Mutations in a nanobody designed against a CAP domain-containing protein

The target was a CAP domain-containing protein from a Gemmatimonadota bacterium.

Target sequence: MRVGAWTRRATAVLLLFGVGALTGCRTAAPNSPGTPAPPPVDGALSGDPVAGACPSGRTQAAFEAINRLRSDRGLGALRPNTQLAAAAQGHARDLAEHGMRGHRGSDGSMPVERATRAGYRWTLVGENVAGGYSSPASVIGGWMASPPHRENLLQPGFREAGIAWADAGAPTGFVWVLVLGDRAGVPDGPLGCAG

Starting nanobody, numbered sequentially along the chain: QVQLQESGGGLVQAGGSLRLSCAASGNKYPLDERGWYRQAPGKEREFVAGIEGGSTKYADSVKGRFTISRDNAKNTVYLQMNSLKPEDTAVYYCAAFQAILIRFYWGQGTQVTVSS

A model of the two together, with the target as the first chain:
Amino acid sequence: MRVGAWTRRATAVLLLFGVGALTGCRTAAPNSPGTPAPPPVDGALSGDPVAGACPSGRTQAAFEAINRLRSDRGLGALRPNTQLAAAAQGHARDLAEHGMRGHRGSDGSMPVERATRAGYRWTLVGENVAGGYSSPASVIGGWMASPPHRENLLQPGFREAGIAWADAGAPTGFVWVLVLGDRAGVPDGPLGCAG
Amino acid sequence: QVQLQESGGGLVQAGGSLRLSCAASGNKYPLDERGWYRQAPGKEREFVAGIEGGSTKYADSVKGRFTISRDNAKNTVYLQMNSLKPEDTAVYYCAAFQAILIRFYWGQGTQVTVSS
Repeated sequence: MRVGAWTRRATAVLLLFGVGALTGCRTAAPNSPGTPAPPPVDGALSGDPVAGACPSGRTQAAFEAINRLRSDRGLGALRPNTQLAAAAQGHARDLAEHGMRGHRGSDGSMPVERATRAGYRWTLVGENVAGGYSSPASVIGGWMASPPHRENLLQPGFREAGIAWADAGAPTGFVWVLVLGDRAGVPDGPLGCAG
Repeated sequence: QVQLQESGGGLVQAGGSLRLSCAASGNKYPLDERGWYRQAPGKEREFVAGIEGGSTKYADSVKGRFTISRDNAKNTVYLQMNSLKPEDTAVYYCAAFQAILIRFYWGQGTQVTVSS
């Protein structure tokens, strides 16, 4: 049985949500000795930028490839968002460090909890994950070849995204995480990094 | 496009009952998990109740008073709220999750006001 996003809430050090309604296994992770540094929690404060990275190098190329695919189909471009980038970066690192795959974090979190912790006030969130692709073109191609992942790339309602990768070493290689979102107040105009 | 439409909110006296509905439409794939969150003024949105495949879960503050249920034929979830307290005053949002897409949705919300 898969644990749903609604059923796992932590009261750990971060109290942005789940205050008073807590039963999640997530509460065990944040203060344990030897726990990896949490992703920057700047977005835990409302209004503050999250310390996730703007696209560069591989992540810039991936954004350009995704936005070309969307433009070719008459869809709006995805604007990079630093809060979604922080969520993607944290999950990619978590998967790589723990030899894990998929959408559930080592703390039991799902994408919506990670986006919320990063300060993203979403109305829509989706996530694509992949392992074993060494280039932006190959991971985007892999997602396009998979109907559920393609549906997320081409969903008209997403207006923002964050993408990250981490090197898990052999045999997995690179782990890629794309977090897609929409919220009130997404900026219009040329693609700049929001956050 | 997936749409979630809440209804059934309103003003009620403490001790009273309300039933919220959330009708979903436009989903190409099943909405595997459905749920309710609420947001009081100046507070963060918090979990209230969730349902997946017949299993239910509740926030401690509402256990025994609220019941979530689901009608798959109508693609609708319900929140029966009994023994309402002023502390239950909030905007109630329905939520849905599509496992195959790993995609999460909110509705637009419905106001519940419980007067003393």

All structures and binding effects described here were inferred by computation, not observed in experiments.

In the first round, the CDR3 mutation I100E was predicted to reinforce the interaction, and the variant became the incumbent. Both isoleucine and glutamate lay against target P148, although the nanobody adopted a different orientation. No new salt bridge accompanied the added charge, so the contacts at this position did not explain the gain.

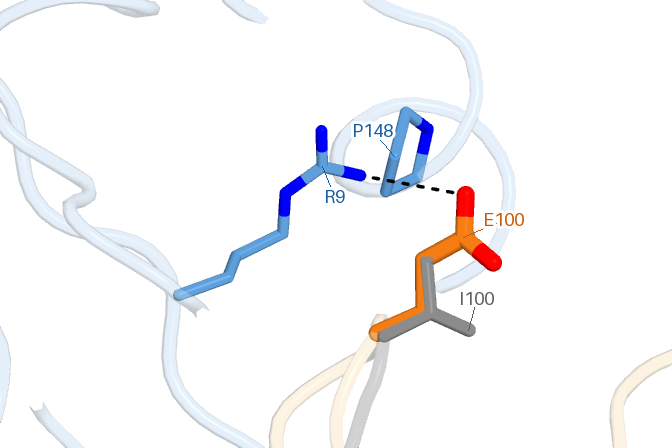
I100E with target R9 and P148, the old binder overlaid on the new pose (old side chain gray, new one orange, target residues blue). The close-ups each come from a single predicted structure, whose polar contacts are dashed; the description keeps to bonds found in a majority of the models.

Introducing A99G, also in CDR3, gave looser predicted binding. Alanine had only grazed target R9, and glycine made no persistent contact. The nanobody moved, and its E33 gained a hydrogen bond to the backbone of target V13. Glycine's greater flexibility may have left the loop less well organized.

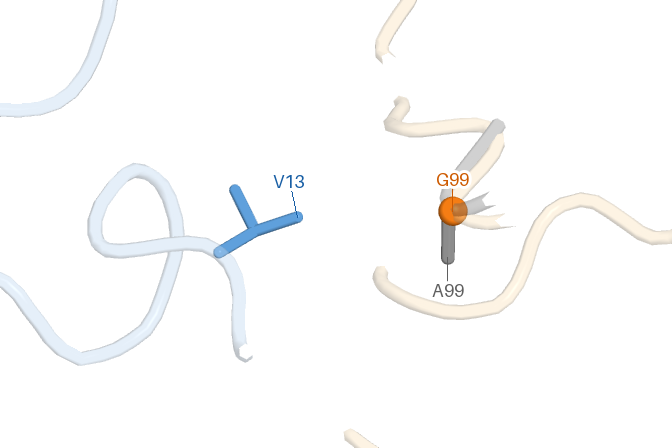
A99G, shown with target V13.

With E52F+F104R installed, the nanobody was predicted to be a far inferior binder, and no reliable complex could be modelled. E52 in CDR2 had made no lasting contact, whereas F104 in CDR3 had nestled among target M110, P111, V112, W122 and V125 and formed a backbone hydrogen bond with V125. A charged arginine probably suited this nonpolar pocket poorly, although the two mutations were not separated.

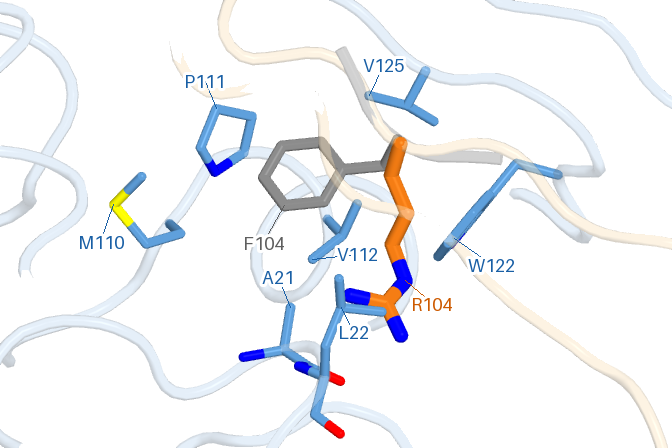
F104R overlaid on the earlier pose, with target M110, P111, V112, W122 and V125.

The next round, I102T in CDR3, left predicted binding on par with the incumbent, which was retained. Isoleucine had touched target H103 and P111. In a somewhat altered pose, threonine lost P111 but added a hydrogen bond to H103, while the backbone pairing with target E127 persisted. The polar gain may have offset the nonpolar loss.

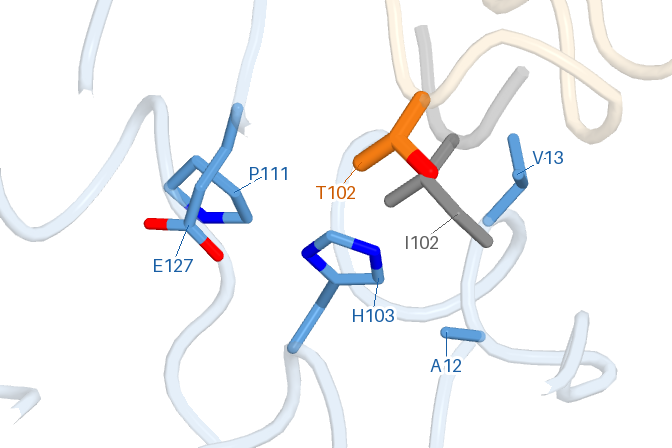
I102T, shown with target H103, P111 and E127.

The CDR3 pair F97Y+L101R severely undermined the predicted interaction, leaving no dependable pose. F97 had lacked stable contacts in the incumbent. L101 had rested against target P148 and E151, with its backbone hydrogen-bonded to target N152. Replacing this compact nonpolar side chain with a long, charged one was the likelier cause, though this round alone could not establish it.

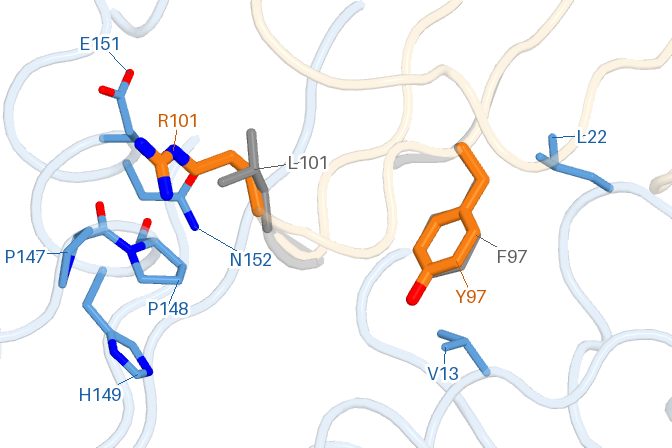
F97Y+L101R overlaid on the earlier pose, with target P148, E151 and N152.

When K57R was introduced in CDR2, modelled binding loosened. Lysine had brushed target L16, whereas arginine made no consistent contact. Elsewhere, nanobody E33 picked up contacts with target A12 and the V13 backbone. These small changes offered no clear reason for the decline.

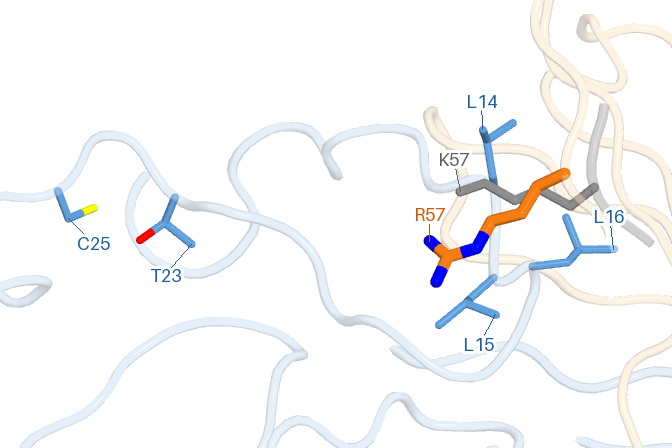
K57R, shown with target L14, L15 and L16.

Carrying F97Y+I102T, the nanobody was a superior binder in the model and became the incumbent. As the pose adjusted, Y97 reached lightly to target M110. T102 hydrogen-bonded to target H103 and preserved the contacts with target P111 and E127. Because I102T alone had been neutral, the gain appeared to require F97Y, by itself or together with the threonine. This also pointed to L101R as the damaging half of the fifth round.

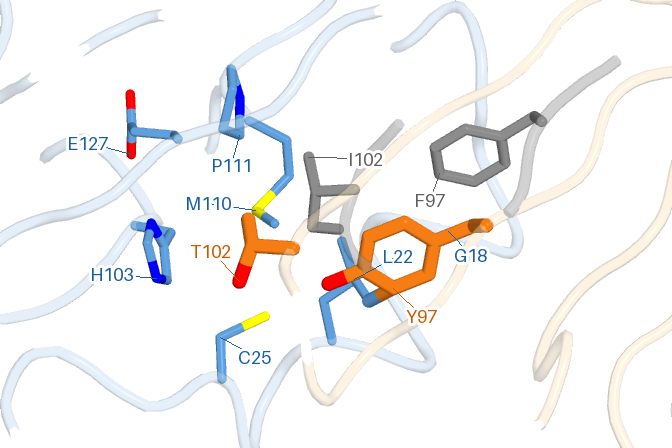
F97Y+I102T, shown with target H103, M110, P111 and E127.

For L101N, predicted binding was far looser than the incumbent's, and no credible complex emerged. Leucine had covered target P148 and E151. Asparagine is similar in size and could in principle keep the backbone bond to target N152, but it is polar. Together with the arginine result, this suggested that the site needed a hydrophobic side chain.

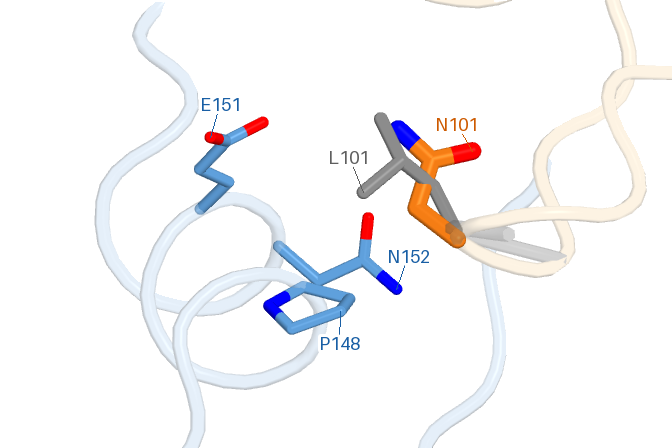
L101N, shown with target P148, E151 and N152.

Owing to E100N+R103L, the modelled interaction was greatly weakened, and the nanobody could not be placed with confidence. Its E100 had contacted only target P148. Its R103 had lain along target L124, Q155 and F158 while hydrogen-bonding to N152 and the E151 backbone. Leucine cannot donate those side-chain bonds, which probably mattered most, although E100N was not tested separately.

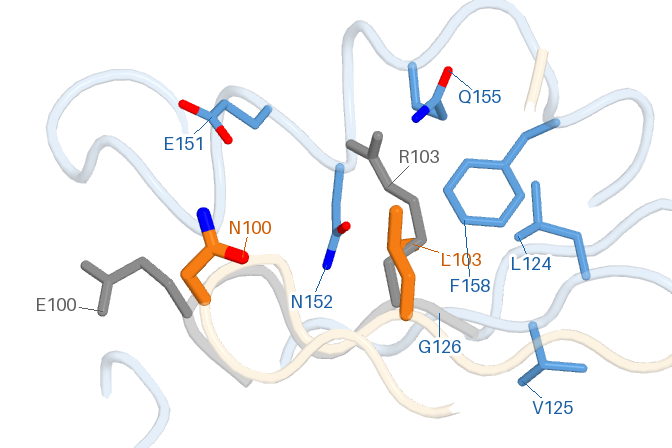
E100N+R103L, shown with target L124, E151, N152, Q155 and F158.

Introducing S55R+F104I led to much looser predicted binding, without a trustworthy pose. S55 in CDR2 had made no regular contact with the target. Isoleucine kept position 104 hydrophobic, but its shorter, branched side chain may not have filled the space that the phenyl ring had occupied among target P111, V112, W122 and their neighbors.

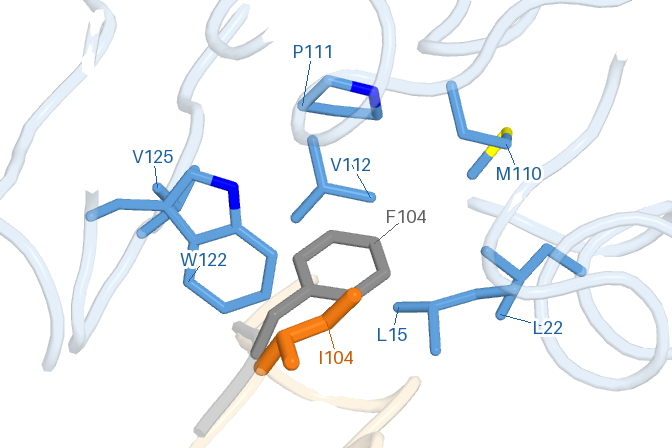
F104I overlaid on the earlier pose, with target M110, P111, V112, W122 and V125.

With F104S+Y105F in CDR3, the model indicated a far inferior binder in a displaced pose. Serine retained the backbone bond to target V125 and a contact with W122, but lost the packing against M110, P111, V112 and V125. F105 touched target L124 just as tyrosine had. The vacated pocket was thus the more plausible cause, suggesting that backbone pairing could not substitute for the ring.

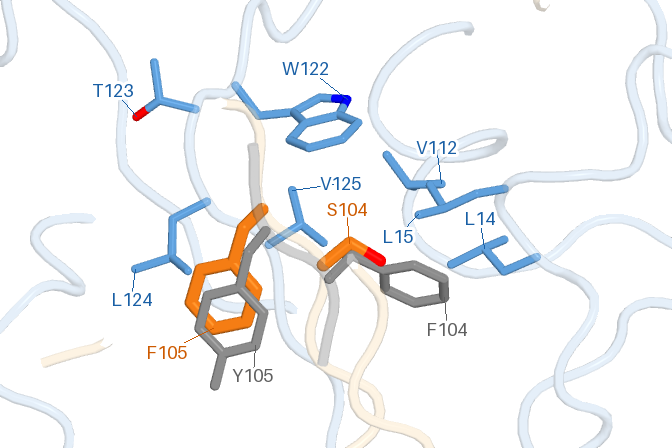
F104S+Y105F, shown with target V112, W122, L124 and V125.

S55R alone gave predicted binding comparable to the incumbent's and was not adopted. Neither serine nor arginine engaged the target, although nanobody Y37 gained a contact with target L16. This tolerance implicated F104I in the earlier loss with S55R+F104I.

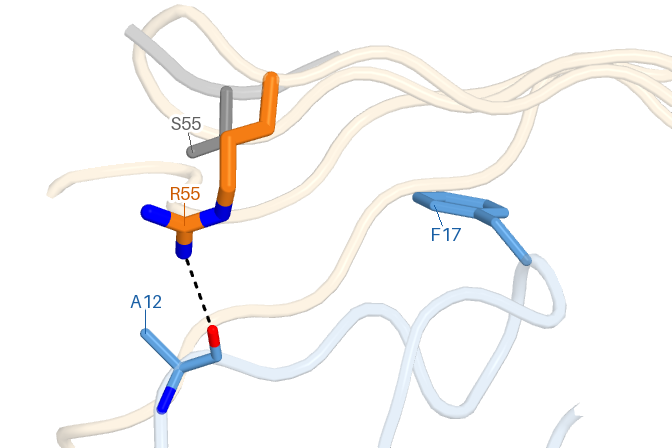
S55R, shown with target A12 and F17.

The combination L101R+F104E sharply undermined the computed interaction, and no convincing pose remained. It put charges in place of both the leucine beside target P148 and the phenylalanine among target V112, W122 and V125. Burying charge is costly, so either mutation could have been responsible.

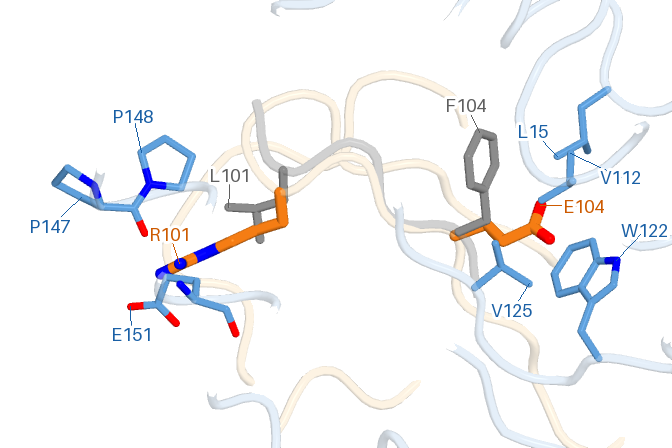
L101R+F104E overlaid on the earlier pose, with target V112, W122, V125, P148 and E151.

Once R34M+E100I was introduced, predicted binding tightened, and this variant became the incumbent. Position 34 in CDR1 made no sustained target contact with either residue. The restored I100 only skimmed target P148, which glutamate had contacted more fully, and the nanobody settled a little differently. The contacts did not account for the gain, and neither mutation could be credited alone. Glutamate at position 100 was evidently dispensable in this background.

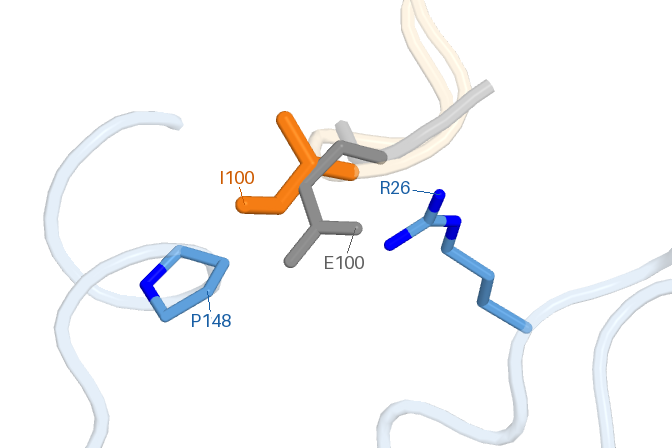
E100I, shown with target R26 and P148.

With K28M in CDR1, the nanobody was expected to be a much poorer binder. Lysine had formed a salt bridge with target E151, whereas methionine, similar in length but uncharged, held no contact. The nanobody shifted, bringing its Q1 against target Q155 and its A95 against target F17. These additions apparently did not compensate for the lost charge pair.

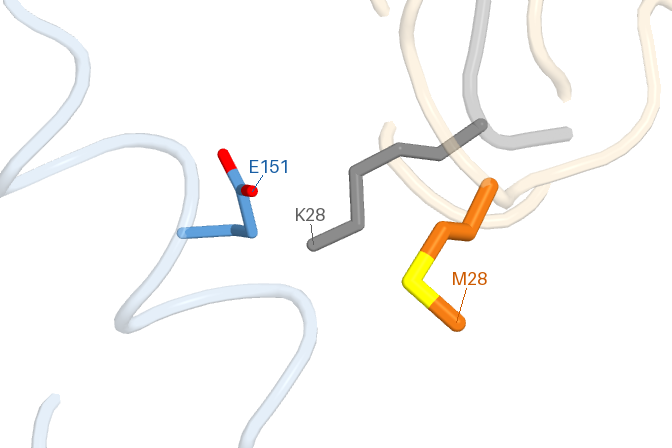
K28M, shown with target E151.

For A95F, at the base of CDR3, modelled binding was far looser than the incumbent's. Neither residue made a stable target contact, yet the pose changed. The bulky ring may have crowded the nanobody's own loop, but the interface contacts gave no direct explanation.

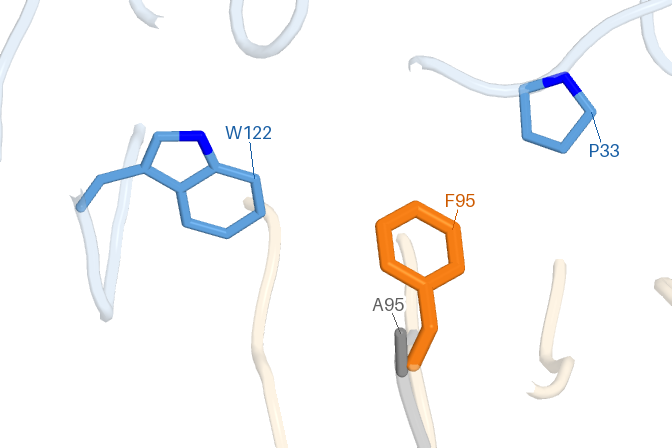
A95F with target P33 and W122, the old binder overlaid on the new pose.

The best design was therefore the incumbent from round 14, which differed from the start by R34M+F97Y+I102T. It was predicted to bind far better than the starting nanobody, with moderate confidence in the modelled interface.

Final sequence: QVQLQESGGGLVQAGGSLRLSCAASGNKYPLDEMGWYRQAPGKEREFVAGIEGGSTKYADSVKGRFTISRDNAKNTVYLQMNSLKPEDTAVYYCAAYQAILTRFYWGQGTQVTVSS

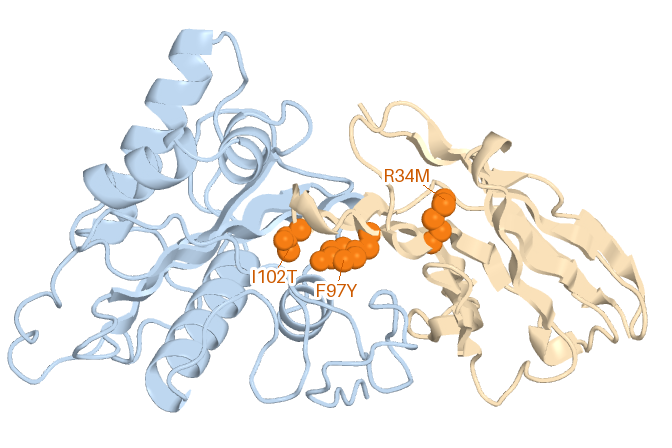
The final complex, with the target pale blue, the nanobody pale orange and side chains differing from the start as orange spheres.

Overall, the predictions favored a nanobody whose residues 101 to 106 ran along the target's strand edge, with T102, F104 and W106 pairing through their backbones with target E127, V125 and T123, respectively. On the nanobody, they favored phenylalanine at 104 for the hydrophobic pocket, leucine at 101 against target P148, and a positive charge at 28 opposite target E151. Arginine at 103, which bonded to target N152 and the E151 backbone, also appeared important, though it was changed only in a pair. Position 102 accepted isoleucine or threonine, and threonine was favored together with Y97 beside target M110. Positions 55 and 100 allowed some variation.

The predictions argued against polar or charged residues at 101, smaller or charged residues at 104, and removing the charge at 28 or the hydrogen-bond donors at 103. They also disfavored glycine at 99, arginine at 57 and phenylalanine at 95, even though these positions had little or no direct contact with the target.